# Designing a minibinder against Holliday junction resolvase

The target is Holliday junction resolvase, an enzyme that cuts four-way DNA junctions. The site addressed here combines a helical face rich in lysine and arginine with neighbouring strands and loops.

Target sequence, possibly one domain of the protein: MKPSSAKAKARRLQNAVAALIRRRFGLAARDVRPASMGAHGADVQLSADAAARFPFAVECKNTERLNVWEALAQAEANADGLTPLLVFKRNRSKTYVTLEFEQFLELLEQKVSEK

Starting binder, 66 residues: DSEELEEKADEIQFKFAELAKKYGYSENEIMLVIEEKNGKLVIEFIEIKDEKLIKEILEEAEKIKQ

Here is the predicted structure of the unmutated complex.
Amino acid sequence: MKPSSAKAKARRLQNAVAALIRRRFGLAARDVRPASMGAHGADVQLSADAAARFPFAVECKNTERLNVWEALAQAEANADGLTPLLVFKRNRSKTYVTLEFEQFLELLEQKVSEK
Amino acid sequence: DSEELEEKADEIQFKFAELAKKYGYSENEIMLVIEEKNGKLVIEFIEIKDEKLIKEILEEAEKIKQ
């Protein structure tokens, strides 16, 4: 794989993730934007309105070899008060998410209590 | 071949980045979403109004798709 292909692969996932969030939450494009490549912070930039509806700091990995521990550490470092969320895929795979287990339980408890 | 489609999508994304830069757009101004549907690549232009850029991207994408 060429180095330029690796950057394109990473950007492609970031763009797809941002677009899906916009569609599912009814948000405008400027509310959910992929971060510039090489920028510090989360891989998906959220407006205040978007963060209220999707309170996650997304780290994206599109790679055949994923070091999940390093990726989770990056997601946590970039969280800035939001819930760290690792979003990942490789070629021919679905897109998966992972996050810290007790944070997942808190989200599930919150959803159940809103009924 | 879905591996081949993944590689073509990566090539299209790469070419878009080159063309967007040539036209003077930053990474945050415009965005391309490439999806695989029914064995075909589908391209969505997000907030892109530059007709010349769109035309050039589509032409390059068709070359890559064969």
């Amino acid at each position: 794989m060429k180095p330029s292909s690796a950057k394109a692969k990473a950007r492609r996932l970031q763009n797809a993730v941002a677009a899906l969030i916009r569609r599912r939450f009814g948000l405008a494009a400027r509310d959910v934007r992929p971060a510039s490549m090489g920028a510090h912070g989360a891989d998906v930039q959220l407006s205040a309105d978007a963060a209220a509806r999707f309170p996650f700091a997304v780290e994206c990995k599109n790679t055949e070899r994923l070091n999940v521990w390093e990726a989770l550490a990056q997601a946590e470092a970039n969280a800035d008060g939001l819930t760290p969320l690792l979003v990942f895929k490789r070629n021919r795979s679905k897109t998966y998410v992972t996050l810290e287990f007790e944070q997942f339980l808190e989200l599930l408890e919150q959803k159940v209590s809103e009924k | 071949d879905s591996e081949e489609l993944e590689e073509k999508a990566d090539e299209i994304q790469f070419k878009f980045a080159e063309l967007a830069k040539k036209y003077g757009y930053s990474e945050n101004e415009i965005m391309l979403v490439i999806e695989e549907k029914n064995g075909k690549l589908v391209i969505e232009f997000i907030e892109i109004k530059d007709e010349k850029l769109i035309k050039e991207i589509l032409e390059e994408a068709e070359k890559i798709k064969q």

At the start, the binder's first helix sets E6, D10 and Q13 around target R12. A loop carrying binder E27 and N28 lies against target S36, and the following strand runs past target N15. All structures and binding outcomes here are computed predictions, untested by experiment. Each round makes replacements in the current lead, the best binder so far.

## Round 1: A9->D, D10->Q, Q13->W and E29->W

With these replacements, binding is predicted to weaken sharply. The variant has no reliable placement on the target. Losing the salt bridges from binder D10 to target K9 and R12 is a plausible cause, but the changes cannot be separated. The starting design remains the lead.

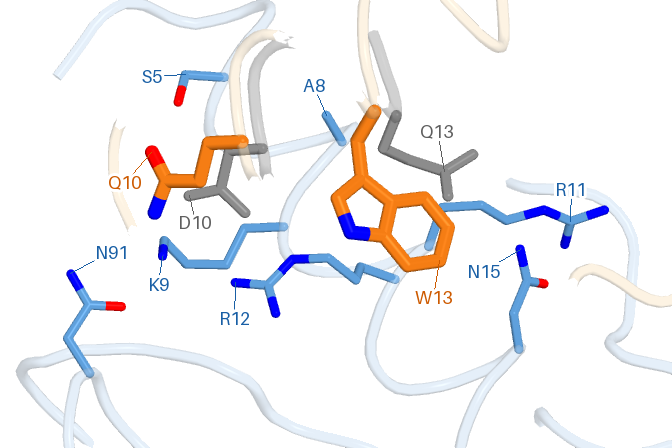
Q13->W and D10->Q are laid onto the earlier pose near target K9, R11 and R12, with old side chains gray, new ones orange and target residues blue. In every panel, a dashed line is a polar contact in that particular model; the text goes by what most predictions agree on, which may be fewer bonds.

## Round 2: Q13->A

With Q13->A, the binder is expected to bind less tightly. Glutamine rests against target A8, R11 and R12, whereas the alanine variant has an uncertain pose. A methyl group is probably too small to cover this patch, and Q13 stays.

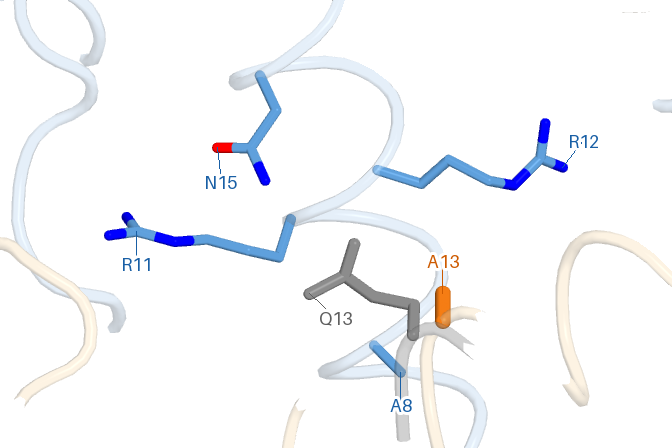
Q13->A is shown with target A8, R11, R12 and N15.

## Round 3: S2->D

Following S2->D, the target is predicted to be bound about as well as by the current lead. Serine's hydrogen bond to target R92 disappears and aspartate finds no lasting partner, suggesting that this bond matters little. The replacement is not kept.

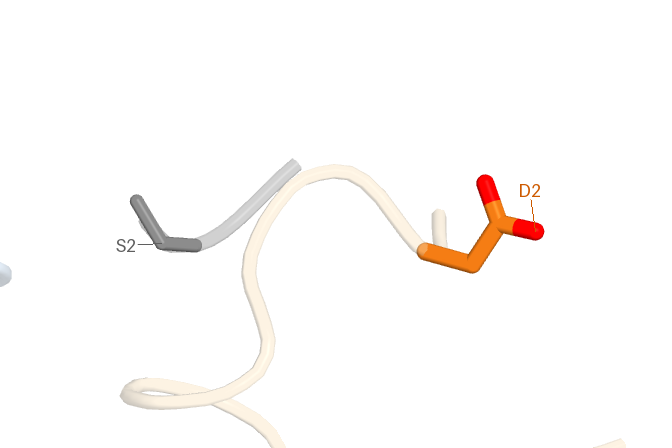
S2->D is shown with the old binder laid onto the new pose and no target residue near enough to draw.

## Round 4: V33->Y

With V33->Y, modelled binding weakens. Valine, on the binder's first strand, fits against target N15 and A19. The larger ring may crowd that helical surface, although no dependable pose confirms this. Valine is retained.

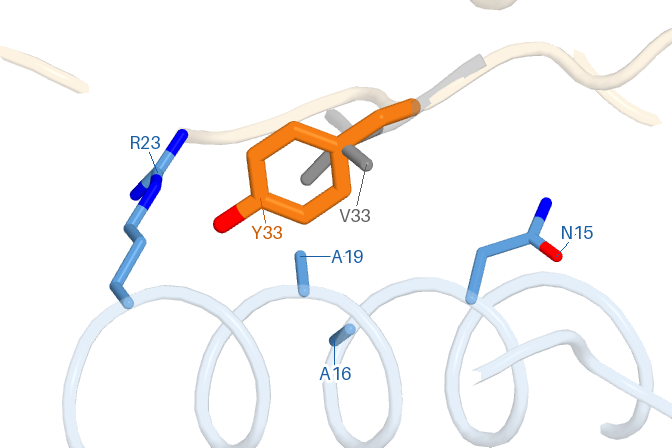
V33->Y is shown with target N15, A16, A19 and R23.

## Round 5: E3->D, E6->Y, M31->H and I46->W

With this set, the binder is expected to bind less tightly, and the lead stands. The new contacts are uncertain. Tyrosine cannot reproduce binder E6's salt bridges to target R12 and K89, but any of the other replacements may also contribute.

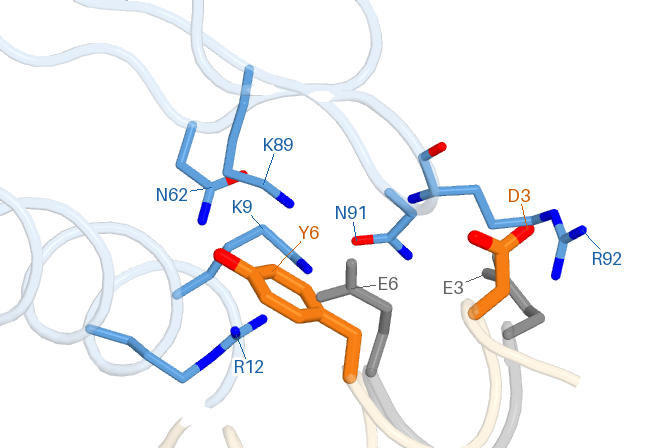
E6->Y and E3->D are laid onto the earlier pose near target R12, K89, N91 and R92.

## Round 6: M31->S

Following M31->S, the target is predicted to be held about as well as before. Methionine on the first strand lies against target N15, R22 and P34, while serine only grazes N15 and P34. That packing may be dispensable, or offset by a new salt bridge from binder E3 to target R92. M31 stays.

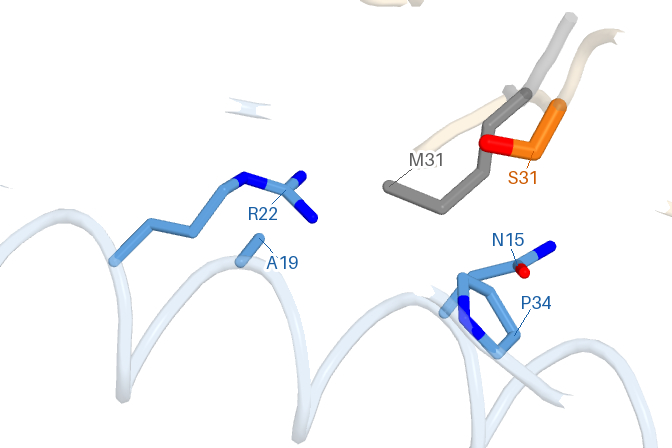
M31->S is shown with target N15, A19, R22 and P34.

## Round 7: D10->F

With D10->F, predicted binding weakens greatly. Aspartate on the first helix pairs with target K9 and R12, and the phenylalanine variant cannot be placed with confidence. A bulky, uncharged ring probably suits these positive side chains poorly. D10 is retained.

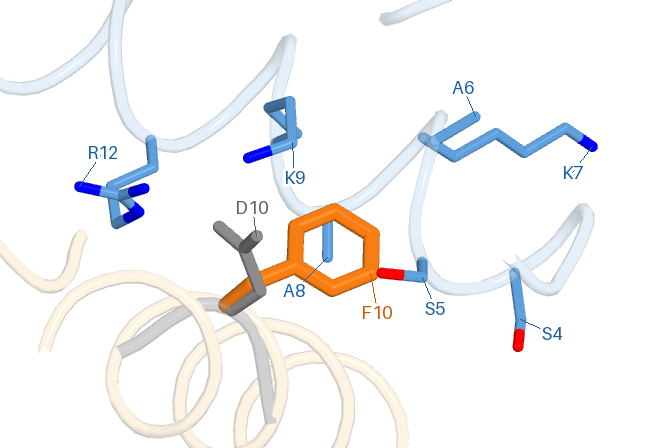
D10->F is laid onto the earlier pose near target A8, K9 and R12.

## Round 8: F14->K

With F14->K, the binder is expected to bind about as tightly. Lysine preserves this helix position's contact with target S4 and adds a hydrogen bond to it. An aromatic ring seems unnecessary here, but the lead is unchanged.

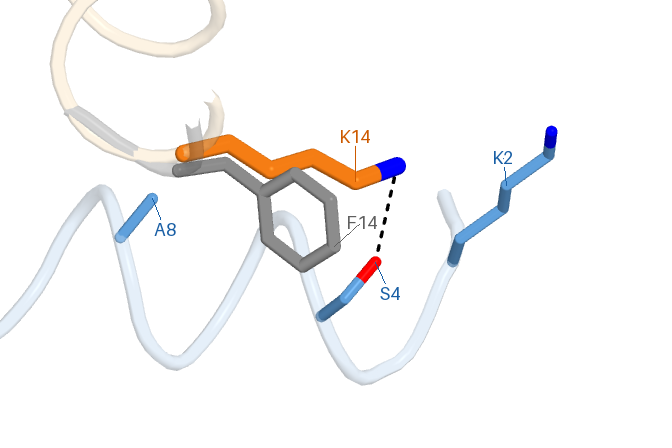
F14->K is shown with target K2, S4 and A8.

## Round 9: S2->E, E3->L, F14->L and I46->Q

Following these replacements, the target is predicted to be bound better than by the current lead, and all are carried forward. Binder E2 and L3 touch target R92 and N91, respectively, without the earlier hydrogen bonds. Binder L14 reaches target A8 as well as S4.

On the second strand, Q46 hydrogen-bonds to target R22, which isoleucine scarcely reaches, and binder E47 gains a salt bridge to the same arginine. Engaging R22 may help, but no single replacement can be credited.

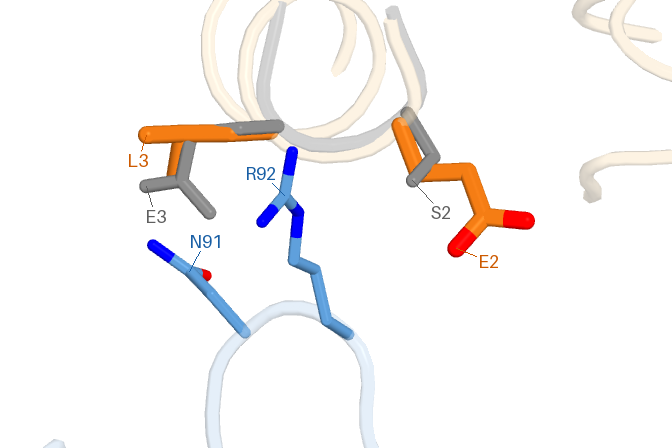
E3->L and S2->E are shown with target N91 and R92.

## Round 10: E27->D

With E27->D, predicted binding improves, and this variant becomes the lead. Aspartate keeps glutamate's salt bridge to target R11 and hydrogen bond to the backbone of target M37. It adds a hydrogen bond to target S36, packing against M37, and a bond from its own backbone to R11.

Since the charge is unchanged, the likely advantage is length: a side chain shorter by one methylene may seat the loop more snugly. Nearby, binder N28 switches its hydrogen bond from target S36 to the backbone of target P34.

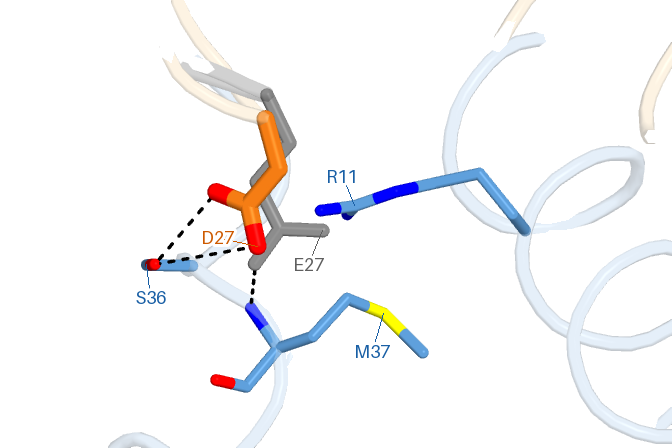
E27->D is shown with target R11, S36 and M37.

## Round 11: A9->D and E29->Y

With this pair, the binder is expected to bind far less tightly, and neither is kept. In the lead, A9 touches target R12 and the backbone of E29 bonds to target R33. Tyrosine could in principle keep that backbone bond, and without a trustworthy pose the contacts leave the loss unexplained.

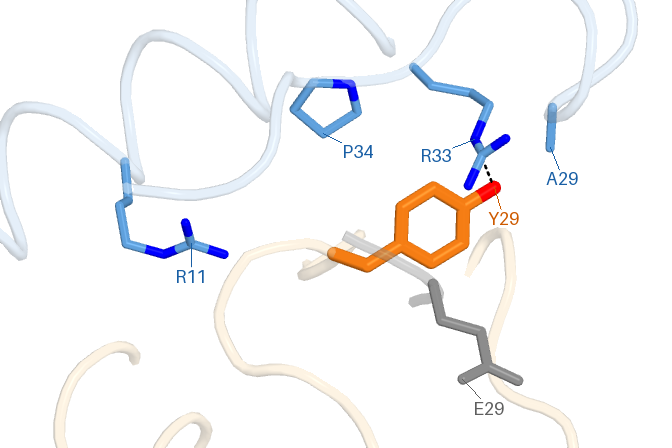
E29->Y is shown with target R11, A29, R33 and P34.

## Round 12: Q13->W and Q46->F

Following Q13->W and Q46->F, the target is predicted to be bound better than by the current lead, so both are adopted. Binder W13 covers target A8, R11 and R12, giving up glutamine's hydrogen bond to target N15. Binder position 46 trades its hydrogen bond to target R22 for packing against target A19.

Aromatic rings can lie well against alanine and arginine, which may explain the gain, though neither replacement is tested alone. The result also suggests that W13 by itself does not account for round 1.

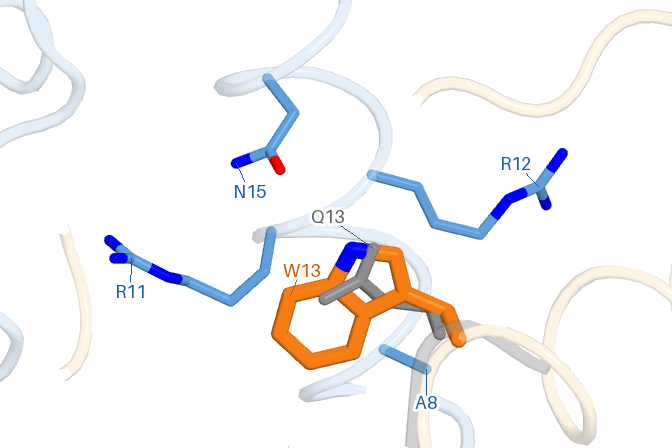
Q13->W is shown with target A8, R11, R12 and N15.

## Round 13: E6->D and D10->Y

With E6->D and D10->Y, computed binding weakens sharply, and the lead stands. No reliable pose emerges. Tyrosine removes the charge facing target K9 and R12, echoing round 7, while the shorter acid at binder position 6 may struggle to reach target R12 and K89.

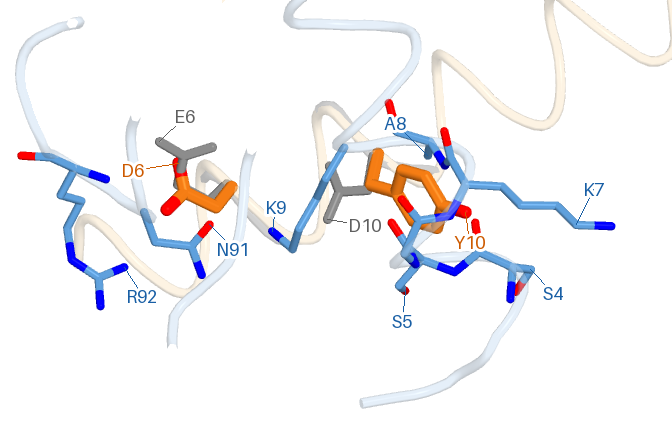
D10->Y and E6->D are laid onto the earlier pose near target A8, K9, N91 and R92.

## Round 14: N28->Q and L32->Y

With these replacements, the binder is expected to bind much less tightly. Binder Q28 gains a hydrogen bond to target Q45 but loses its backbone bond to target R33. Binder Y32 loses leucine's backbone bond to target N15 and makes no stable contact. Either larger side chain may pull the backbone out of position, and both are discarded.

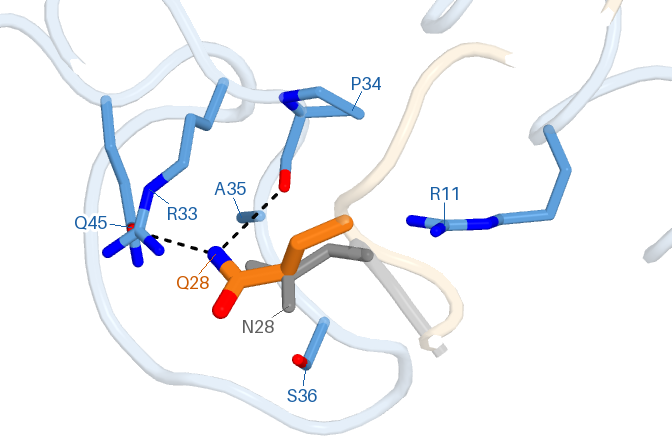
N28->Q is shown with target R33, P34, S36 and Q45.

## Round 15: D27->E

Following D27->E, the target is predicted to be bound far worse than by the current lead. Glutamate forms salt bridges with target K7 and R11, but gives up the backbone bond to R11 and the contacts with target S36 and M37. As in round 10, a close fit to this loop appears to matter more than charge pairing. D27 stays.

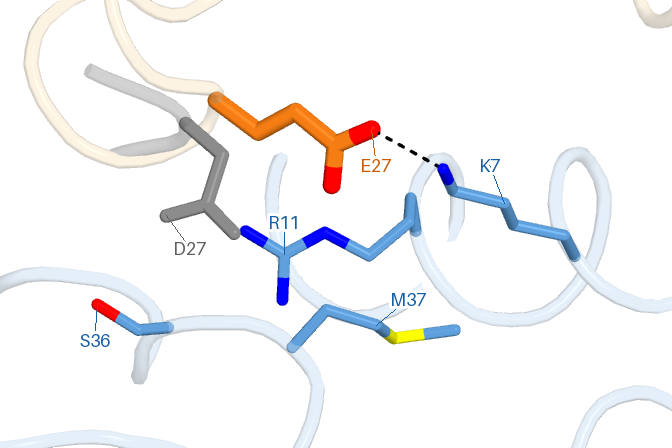
D27->E is shown with target K7, R11, S36 and M37.

## Round 16: E6->Q

With E6->Q, predicted binding weakens. Glutamine still touches target N91 and hydrogen-bonds to target R12, but the salt bridges to target R12 and K89 vanish, as does the bond to the target R92 backbone. The residues are similar in size, so charge is the likely difference. E6 stays.

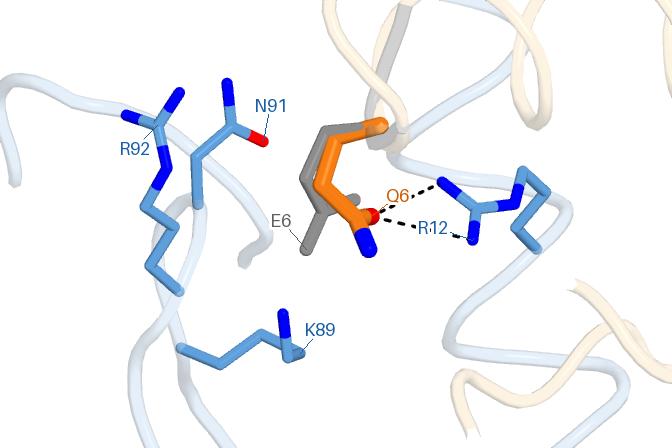
E6->Q is shown with target R12, K89, N91 and R92.

## Round 17: A9->W, W13->Y, D27->Y and N28->W

With this set, the binder is expected to bind far less tightly, and nothing is carried forward. Large rings probably cannot match the fit of binder D27 and N28 around target S36. However, the pose is uncertain, and the helix replacements facing target R12 may also contribute.

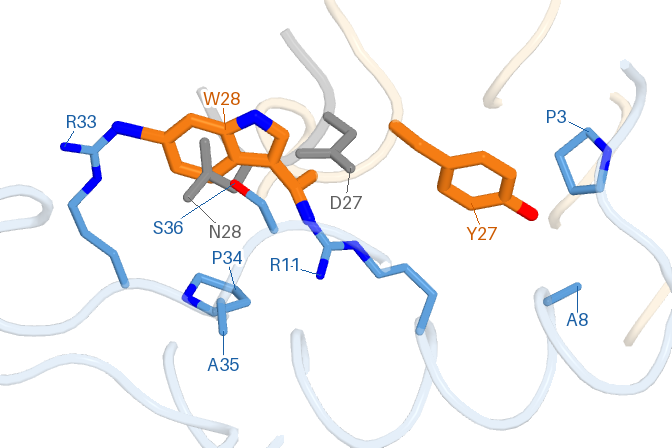
N28->W and D27->Y are shown with target R11, R33, P34 and S36.

## Round 18: E47->N

Following E47->N, the target is predicted to be bound less well than by the current lead. Both loop residues touch target A29, so the contacts do not explain the result. Negative charge may be useful near target R22 and R33, which pair with binder E47 in some other models. Glutamate is retained.

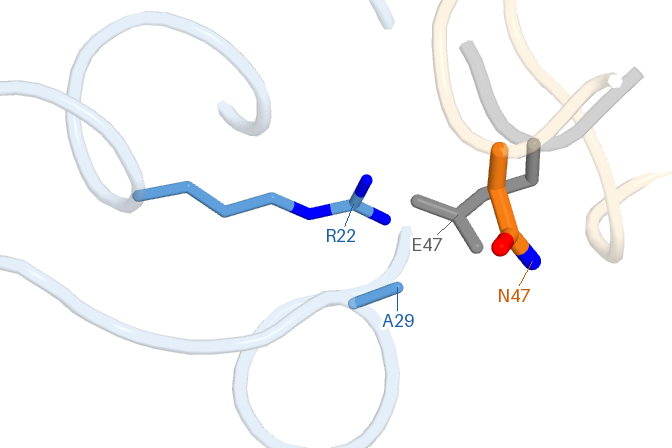
E47->N is shown with target R22 and A29.

## Round 19: D27->E, E29->D, V33->M and E47->S

With these replacements, modelled binding weakens greatly, and the lead stands. Binder E27 and D29 form salt bridges to target R11 and R33, respectively, in place of backbone bonds, and E27 again leaves target S36 and M37. Binder M33 loses contact with target N15, and binder S47 only brushes the target. Round 15 suggests that D27->E could cause much of the loss.

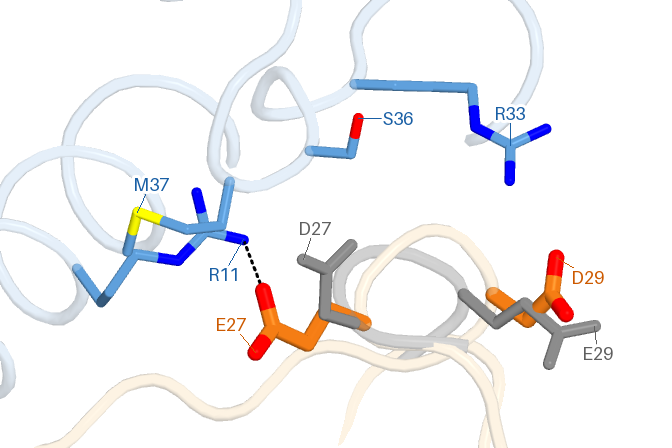
D27->E and E29->D are shown with target R11, R33, S36 and M37.

## The resulting design

The best design is the lead from round 12, which has a confidently modelled interface and is predicted to bind far better than the start. Its net replacements are S2->E, E3->L, Q13->W, F14->L, E27->D and I46->F.

Final sequence: DELELEEKADEIWLKFAELAKKYGYSDNEIMLVIEEKNGKLVIEFFEIKDEKLIKEILEEAEKIKQ

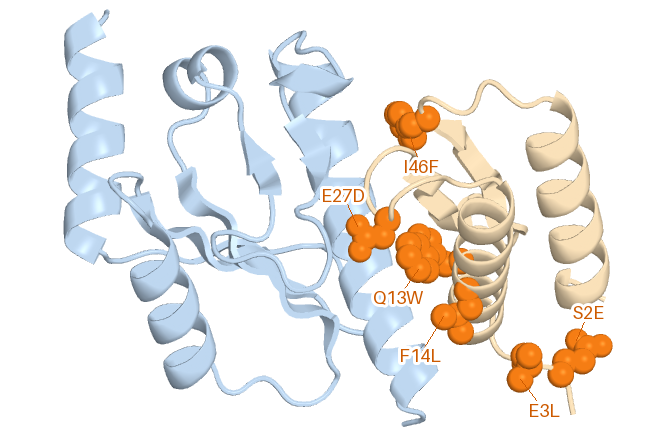
The final complex shows the target in pale blue and the binder in pale orange, with side chains that differ from the start as orange spheres.

## What this target wants from a binder

The predictions favor acids on the binder's first helix, with E6 facing target R12 and K89, and D10 facing target K9 and R12. In the binder loop, they favor the short D27 against target S36 and M37, followed by backbone hydrogen bonds from N28 and E29 to target R33, and from strand residue L32 to target N15.

They also favor binder W13 and F46 as a pair against the target's helical face, a compact valine at binder position 33, and glutamate at 47. Binder positions 2, 14 and 31 appear more tolerant.

The changes to avoid, by these predictions, are removing the binder's charge at 6, 10 or 47, shrinking 13 to alanine, placing tyrosine at 33, enlarging 28 and 32 together, and lengthening 27, even when doing so offers new salt bridges.